# Nanobody substitutions against a bacterial cupin

A tryptophan, with its broad aromatic ring, sits in a loop of the target, a bacterial cupin domain-containing protein. The site around it mixes nonpolar side chains with glutamates and arginines.

Target sequence: MNEPVRYPALQVVDLEAEGAKVTDSYRNMVINRVNGSCLRLAVFDGNYRWHYHPKSDELFIVIEGCLALDLEGGRELHLHPWQSVTIPAMTVHRTRAIGRTVNLCFEELAAETVFVE

Starting nanobody: EVQLVESGGGVVQPGGSLRLSCAASGFTLSNYNMYWYRQAAGIERELIAAILPDGETHYVDSVKGRFTISRDNSENTMYLQMNSLRAEDTGLYYCATFHVSASGKIYRYWGQGTLVTVSS

Computed backbone of the complex, before any changes:
């Protein structure tokens, strides 16, 4: 997916400020590119569909709110501000924002997503 | 009622081959993502292979090149061909499918599993 990258290299980005500017109920944007990967910032409240990425890992970092990552077998991972976790390739999961949540995601630009439905 | 029944597990020497089968009933297998999972002793189940309705397949790196997922739509059956088996492939193998309702609730369907033991 070729979304525009919001900021060029060598420009300092205030990620808290970027999250705070979002007034929409949902926003997901590519902040920076790093080689073949990117840093995304998402603002939302609610659930994202169950899925996996067949060929890539992804890293979640929370900067505001609480993000639950639901895994198979009923396991839940809860991320509070400045906590992070890597979800490996071929790992079925979903994300749930518990209240307004701002999270970062580091992943491949061309990451493939397979919804389990 | 959705049901999945695995078969084909057994004891095999390193380097050997096995073919697992997953007979599906209560739904049309080719309309859904179908999965093979593996569970070694003391470890949570891991997704190892998937086949999508369009025929696209996915594999975890540890089995890529050695395992092949396939299906026979006329038999409503999925297969896992396992070649070049290693001791670390020992475990209980499950087929699975997941259906998501209009409300977003996930229904997970699993077989009972078939045991594969790789030992000399």
């Amino acid at each position: 997916m070729n979304e525009p990258v919001r900021y060029p290299a060598l420009q300092v980005v205030d990620l808290e400020a970027e999250g705070a500017k979002v007034t929409d109920s949902y926003r997901n944007m590519v902040i920076n590119r790093v080689n073949g990967s990117c840093l995304r910032l998402a603002v939302f409240d609610g659930n994202y569909r169950w899925h996996y990425h067949p060929k890539s890992d992804e890293l979640f970092i929370v900067i505001e709110g609480c993000l639950a990552l639901d895994l198979e077998g009923g396991r839940e991972l809860h991320l509070h501000p400045w906590q992070s976790v890597t979800i490996p390739a071929m790992t079925v999961h979903r994300t749930r924002a518990i209240g307004r949540t701002v999270n970062l995601c580091f992943e491949e630009l061309a990451a493939e997503t397979v919804f389990v439905e | 009622e959705v049901q999945l029944v695995e078969s084909g597990g057994g004891v095999v020497q390193p380097g050997g081959s096995l073919r697992l089968s997953c007979a599906a009933s209560g739904f049309t297998l080719s309309n859904y993502n179908m999965y093979w999972y593996r569970q070694a002793a003391g470890i949570e189940r891991e997704l190892i292979a998937a086949i999508l309705p369009d025929g696209e397949t996915h594999y975890v790196d540890s089995v890529k090149g050695r395992f092949t997922i396939s299906r026979d739509n006329s038999e409503n059956t999925m297969y896992l061909q396992m070649n070049s088996l290693r001791a670390e492939d020992t475990g209980l193998y499950y087929c699975a499918t997941f259906h998501v309702s209009a409300s977003g609730k996930i229904y997970r369907y699993w077989g009972q599993g078939t045991l594969v033991t790789v030992s000399s």

All structures and outcomes here were computed, and none was measured at the bench. Each mutant was compared with the template, the best design up to that point. Numbering runs sequentially along each chain, without an antibody scheme.

## H58I

H58I seemed to hurt predicted binding. In the binder's CDR2, H58 had hydrogen-bonded to target Y52 and rested against target P54 and M90. Isoleucine cannot make that bond, a plausible cost, but the mutant could not be placed reliably on the target.

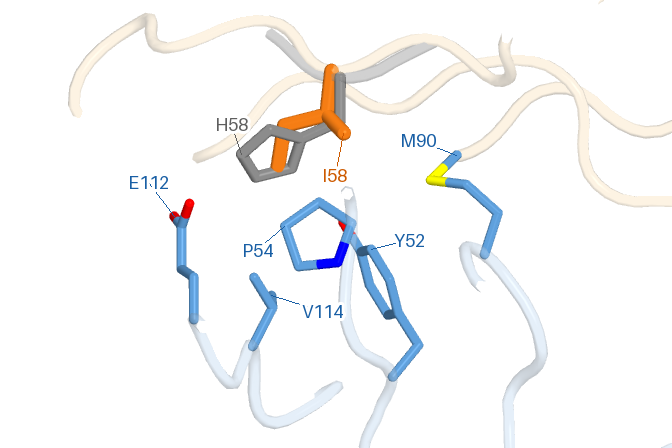
H58I overlaid on the template's pose, with the old side chain gray, the new one orange, and target residues including Y52, P54 and M90 blue. Only one of the repeated predictions is pictured each time, with dashes for its possible hydrogen bonds; some don't hold up in repeat predictions, and the text doesn't count them.

## R108K

R108K was flagged for a possible loss of predicted affinity. In CDR3, binder R108 had only grazed target W50. Lysine kept the charge yet gave no dependable pose, which so slight a contact does not explain.

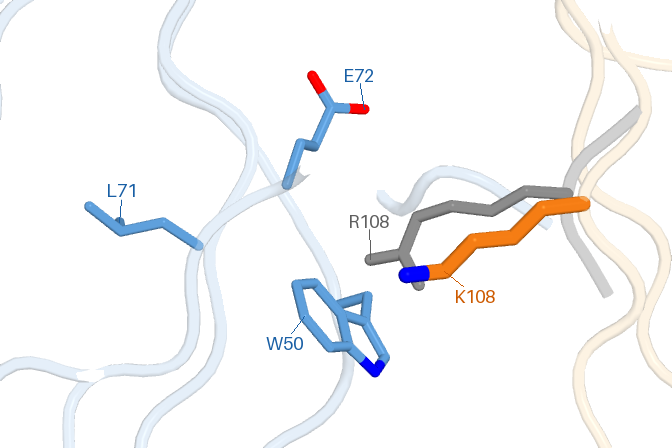
R108K overlaid on the template's pose, near target W50, L71 and E72.

## E56R and V100Q

E56R and V100Q loosened the binder's modelled grip. Binder E56 in CDR2 had sat near the like-charged target E112, and binder V100 in CDR3 had brushed target E117. Reversing the charge should have eased repulsion, but the pose became uncertain, and the two effects could not be separated.

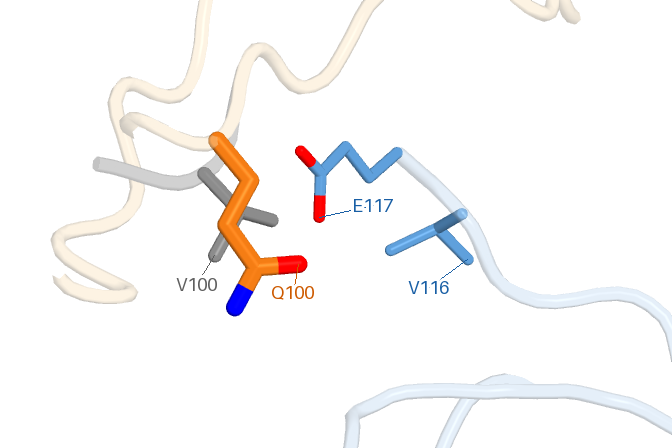
V100Q overlaid on the template's pose, near target V116 and E117.

## L52R

In mutant L52R, predicted binding was diminished. Binder L52 in CDR2 had lightly touched target Y52 and V114. No clear pose emerged; a long, charged side chain may suit those largely nonpolar neighbours poorly.

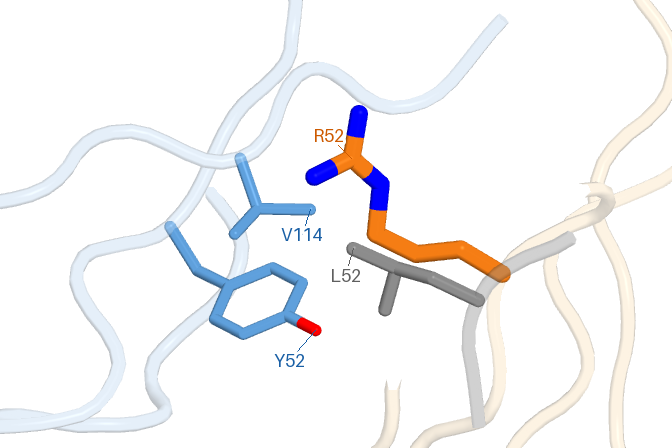
L52R beside target Y52 and V114.

## Y35F, H58V and R108E

Together, Y35F, H58V and R108E appeared to harm predicted binding. Binder Y35 in CDR1, which had lain against target Y52 and V116, lost its hydroxyl. Valine removed the binder histidine that bonded to target Y52, and glutamate reversed a charge near target W50. The pose was unresolved, and no single substitution could be blamed.

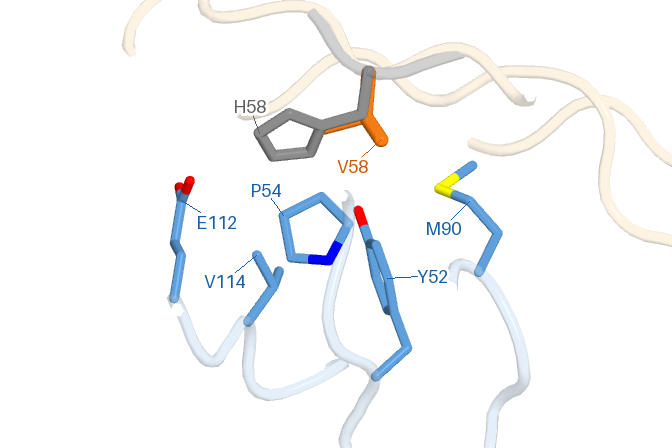
H58V overlaid on the template's pose, near target Y52, P54 and M90.

## V100L, I106E and R108N

V100L, I106E and R108N registered as a possible drop in computed affinity. These CDR3 positions had contributed little: binder V100 skimmed target E117, binder R108 skimmed target W50, and binder I106 had no consistent partner. Those contacts do not explain why the mutant lacked a reliable pose.

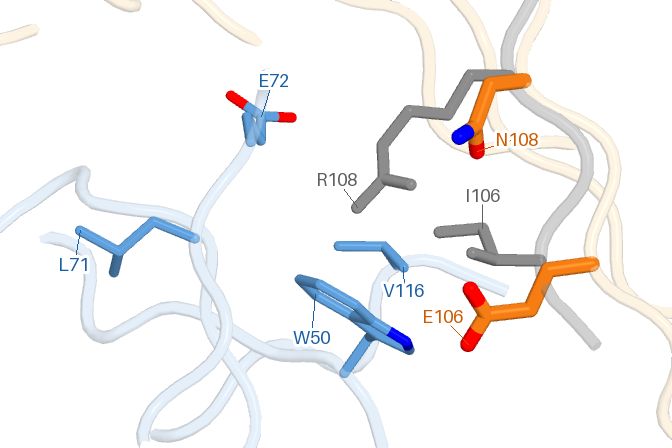
I106E and R108N overlaid on the template's pose, near target W50, E72 and V116.

## H58W, F98A and V100N

With H58W, F98A and V100N, the predicted hold weakened and the placement became doubtful. Alanine removed the CDR3 ring that had pressed on target V116, tryptophan added bulk where binder H58 had met target Y52, and asparagine put a polar group near target E117. Either lost packing or crowding could have contributed.

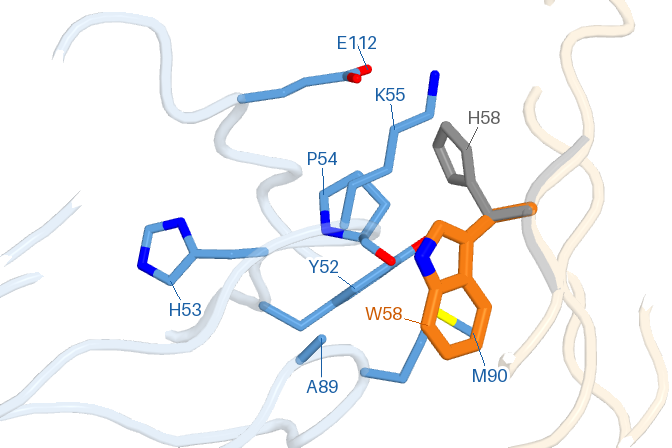
H58W overlaid on the template's pose, near target Y52, P54 and M90.

## A50L, E56Y and I106W

The mutant carrying A50L, E56Y and I106W showed reduced binding in the prediction. Binder A50 in CDR2 had just reached target Y52, binder E56 had lain near target E112, and binder I106 had made no lasting contact. All three side chains grew, so crowding is conceivable, but no trustworthy pose confirmed it.

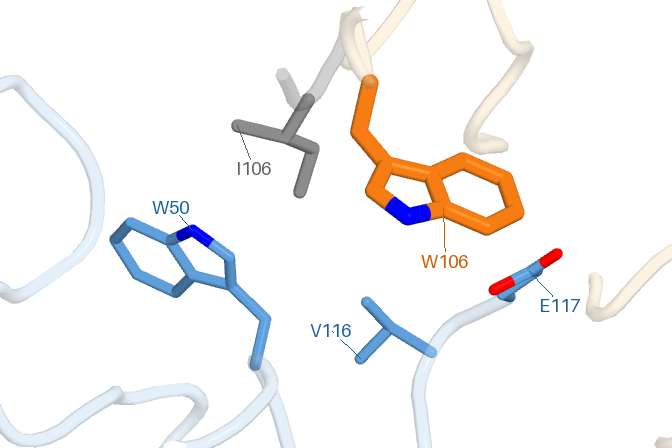
I106W overlaid on the template's pose, near target W50, V116 and E117.

## L52M and H58M

L52M and H58M seemed to impair modelled binding. Flexible methionines replaced the binder leucine near target V114 and the histidine bonded to target Y52. The pose was unsettled, perhaps partly for want of that bond.

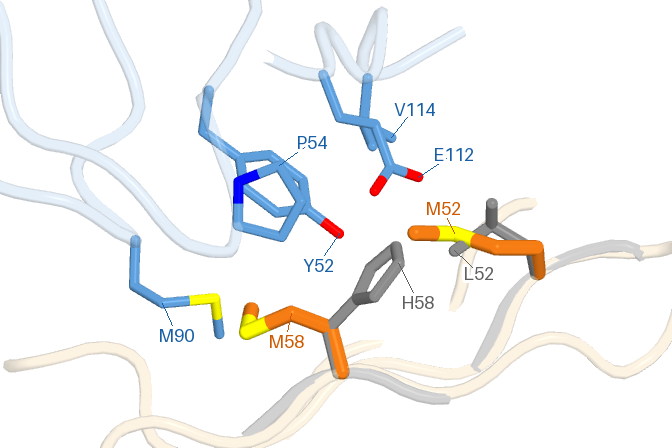
H58M and L52M overlaid on the template's pose, near target Y52, M90 and V114.

## N33L

N33L drew a flag for possibly lower predicted affinity. In CDR1, binder N33 had made glancing contact with target V114 and F115. Leucine, similar in size, gave no convincing pose, suggesting that polarity mattered here.

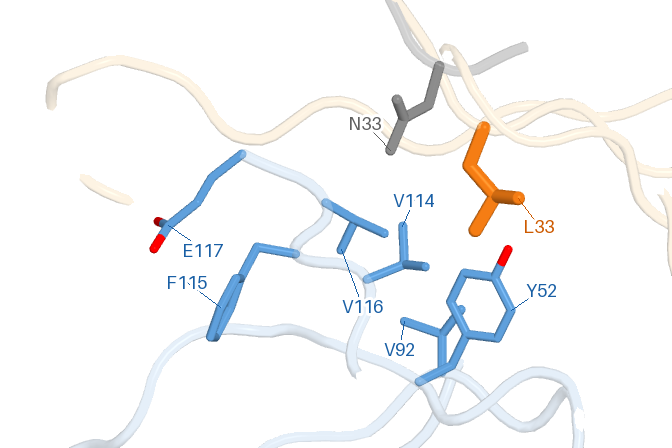
N33L beside target V114, F115 and V116.

## N33H, Y107L and R108Q

N33H, Y107L and R108Q left the expected grip about as it was. Binder H33 hydrogen-bonded to the backbone of target F115 and leaned on target V116 and E117. Binder position 107 still had no steady partner, and binder Q108 brushed target E72 and G73.

Elsewhere, target W50 gained packing from binder V100 and a hydrogen bond from the backbone of binder G104. However, binder Y35 stopped packing against target V116, as did binder L47 against target Y52. Gains and losses may have cancelled, and the starting design remained the template.

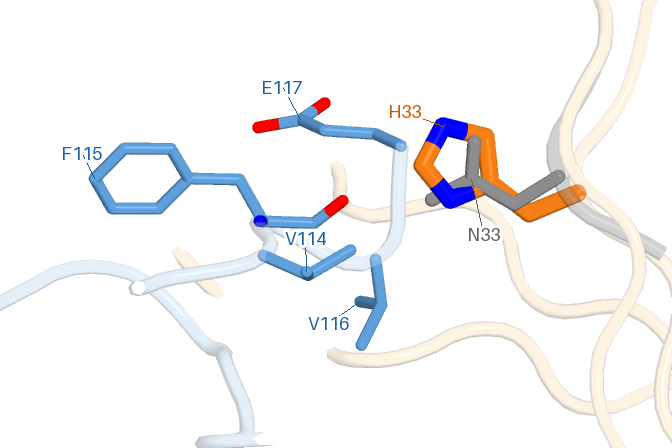
N33H beside target F115, V116 and E117.

## V100Y

Mutant V100Y had weaker predicted binding. Binder V100 had only just met target E117, and tyrosine left the pose undetermined. Its ring may have been too large for the position.

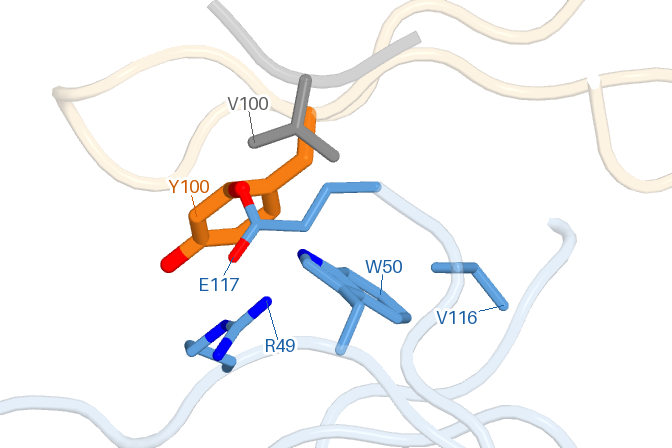
V100Y beside target R49, W50 and E117.

## Y59S and R108S

Y59S and R108S seemed to help predicted binding. Binder position 59 in CDR2 kept its faint contact with target M90, while binder position 108 exchanged a light touch on target W50 for one on E72.

Binder V100 and the G104 backbone engaged target W50, and framework W110 settled against target E72. Packing of binder Y35 on target V116 and binder L47 on target Y52 was lost. Of these surrounding shifts, only the W110 contact had been absent from the mutant containing R108Q. A small serine may have made room for it, though neither substitution was tested alone. Both entered the template.

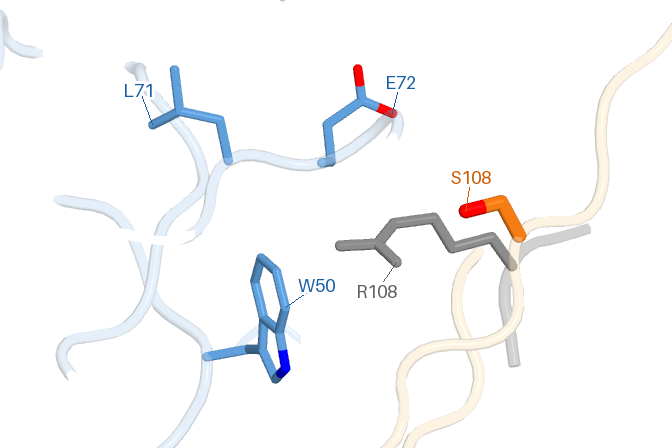
R108S beside target W50, L71 and E72.

## Y35H and H58F

Y35H and H58F were flagged for a possible large loss of modelled affinity. Binder Y35 had rested on target Y52 and hydrogen-bonded to the backbone of target V116, which a shorter histidine might not reach. Phenylalanine could not replace the bond from binder H58 to target Y52. No credible pose remained.

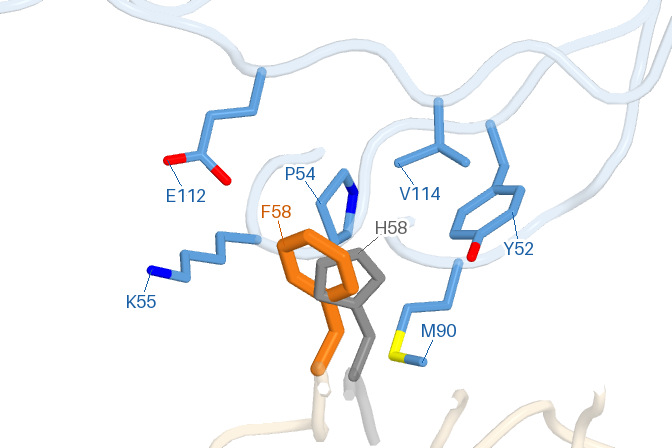
H58F beside target Y52, P54 and M90.

## G104N

G104N tightened the binder's predicted grip. In CDR3, glycine had hydrogen-bonded through its backbone to target W50 and R94. Asparagine kept those bonds and added others to target N47 and the backbone of target Y48. Its short amide apparently suited the polar groups of this loop, and it was carried forward.

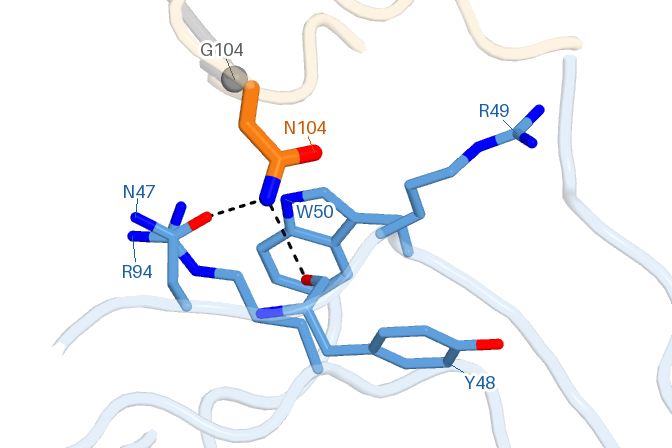
G104N beside target N47, Y48, W50 and R94.

## T57I, H58N and S108R

In the mutant with T57I, H58N and S108R, computed binding was greatly diminished. Binder position 57 had no steady contact before or after. Binder N58 kept histidine's partners and also packed against target Y52, while the restored binder R108 formed a salt bridge with target E72.

However, binder F98 and W110 both lost their packing on that glutamate. Arginine may have displaced the rings, a reminder that a new salt bridge need not be a net gain, though its effect was not isolated.

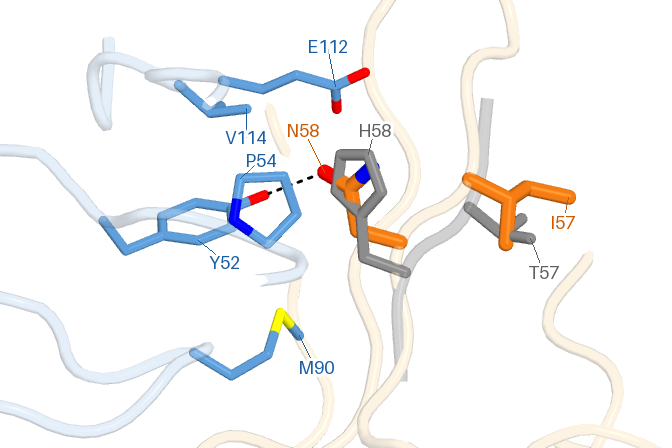
H58N and T57I beside target Y52, P54 and M90.

## N104Q

N104Q appeared to weaken predicted binding. Binder Q104 lay against target R49 and W50 and hydrogen-bonded with W50, but gave up the bonds to target N47, Y48 and R94. Binder Y37 gained a bond to target E72, while binder Y35 lost its bond to the target V116 backbone. The extra methylene probably carried the amide past its partners, and the template kept asparagine.

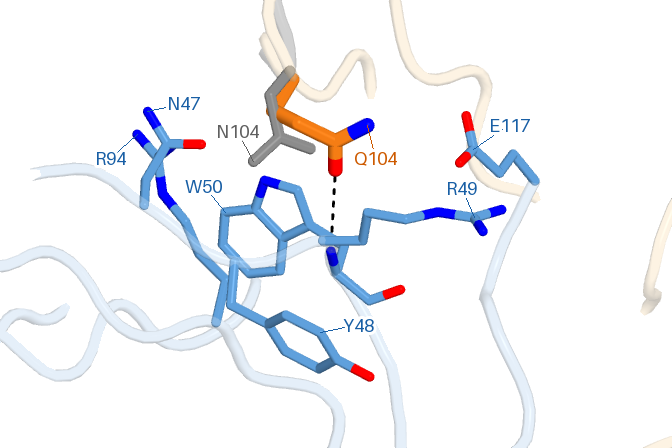
N104Q beside target N47, Y48, R49 and W50.

## N33M, H58V and V100Y

N33M, H58V and V100Y signalled a possible steep fall in predicted affinity. In this template, binder N33 had bonded to the backbone of target F115 and V116, and binder H58 to target Y52. Binder V100 had fitted against target W50 and E117, its backbone bonding to the latter. Lost polar groups and added bulk could each explain the lack of a reliable pose.

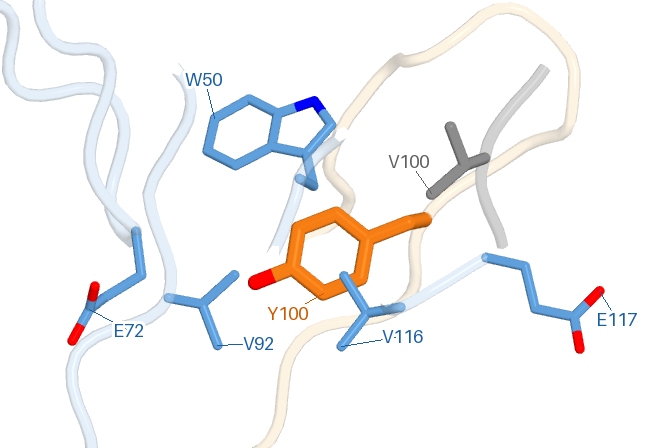
V100Y beside target W50, V116 and E117.

## F98Y, K105G and I106L

F98Y, K105G and I106L, all in CDR3, strengthened the modelled hold. Binder Y98 retained the packing on target E72 and V116 and also reached V92. Binder L106 kept contact with target W50 and added E72, while binder G105, like the lysine before it, only grazed target W50. Broader packing is a reasonable explanation, but the credit belongs to the set, and all three were kept.

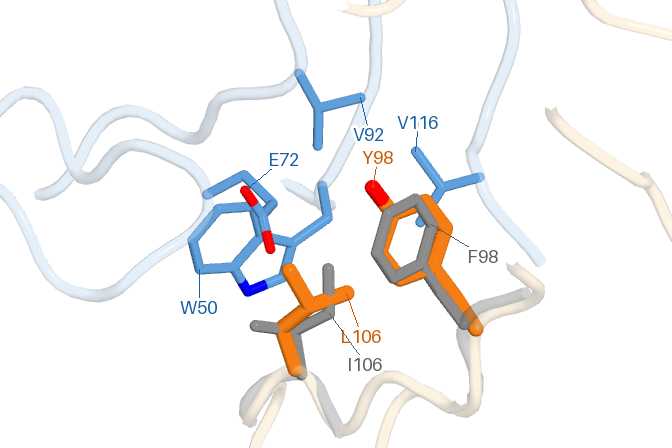
F98Y and I106L beside target W50, E72, V92 and V116.

## The resulting design

The best design combined Y59S, F98Y, G104N, K105G, I106L and R108S, and its predicted binding ranked far above that of the start.

Final sequence: EVQLVESGGGVVQPGGSLRLSCAASGFTLSNYNMYWYRQAAGIERELIAAILPDGETHSVDSVKGRFTISRDNSENTMYLQMNSLRAEDTGLYYCATYHVSASNGLYSYWGQGTLVTVSS

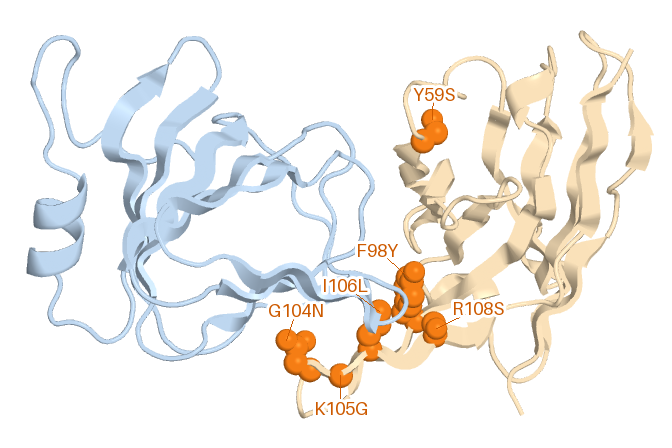
The whole final complex, with the target pale blue, the binder pale orange and side chains that differ from the start as orange spheres.

## What this target wants

The predictions favored a CDR3 that packed around target W50 and E72. Binder V100 and L106 met the tryptophan, while binder Y98, L106 and framework W110 lay against the glutamate. At binder position 104, asparagine suited the target's N47 loop better than glycine or glutamine. Serine was favored at binder position 108, at least alongside S59.

Elsewhere, the favored design used side chains able to hydrogen-bond: binder N33 and Y35 along the target backbone at F115 and V116, and binder H58 at target Y52. Nonpolar binder L47 and V60 covered target M90, and binder L52 met target V114. Binder framework residues E44 and R45 formed salt bridges with target R75 and E72, respectively.

On the binder, the predictions disfavored leucine at 33, arginine at 52, tyrosine at 100 and lysine at 108. Every mutant that replaced H58 ranked lower, although only H58I tested that position alone. Removing the like-charge pairing of binder E56 with target E112 brought no predicted gain in either combination tried.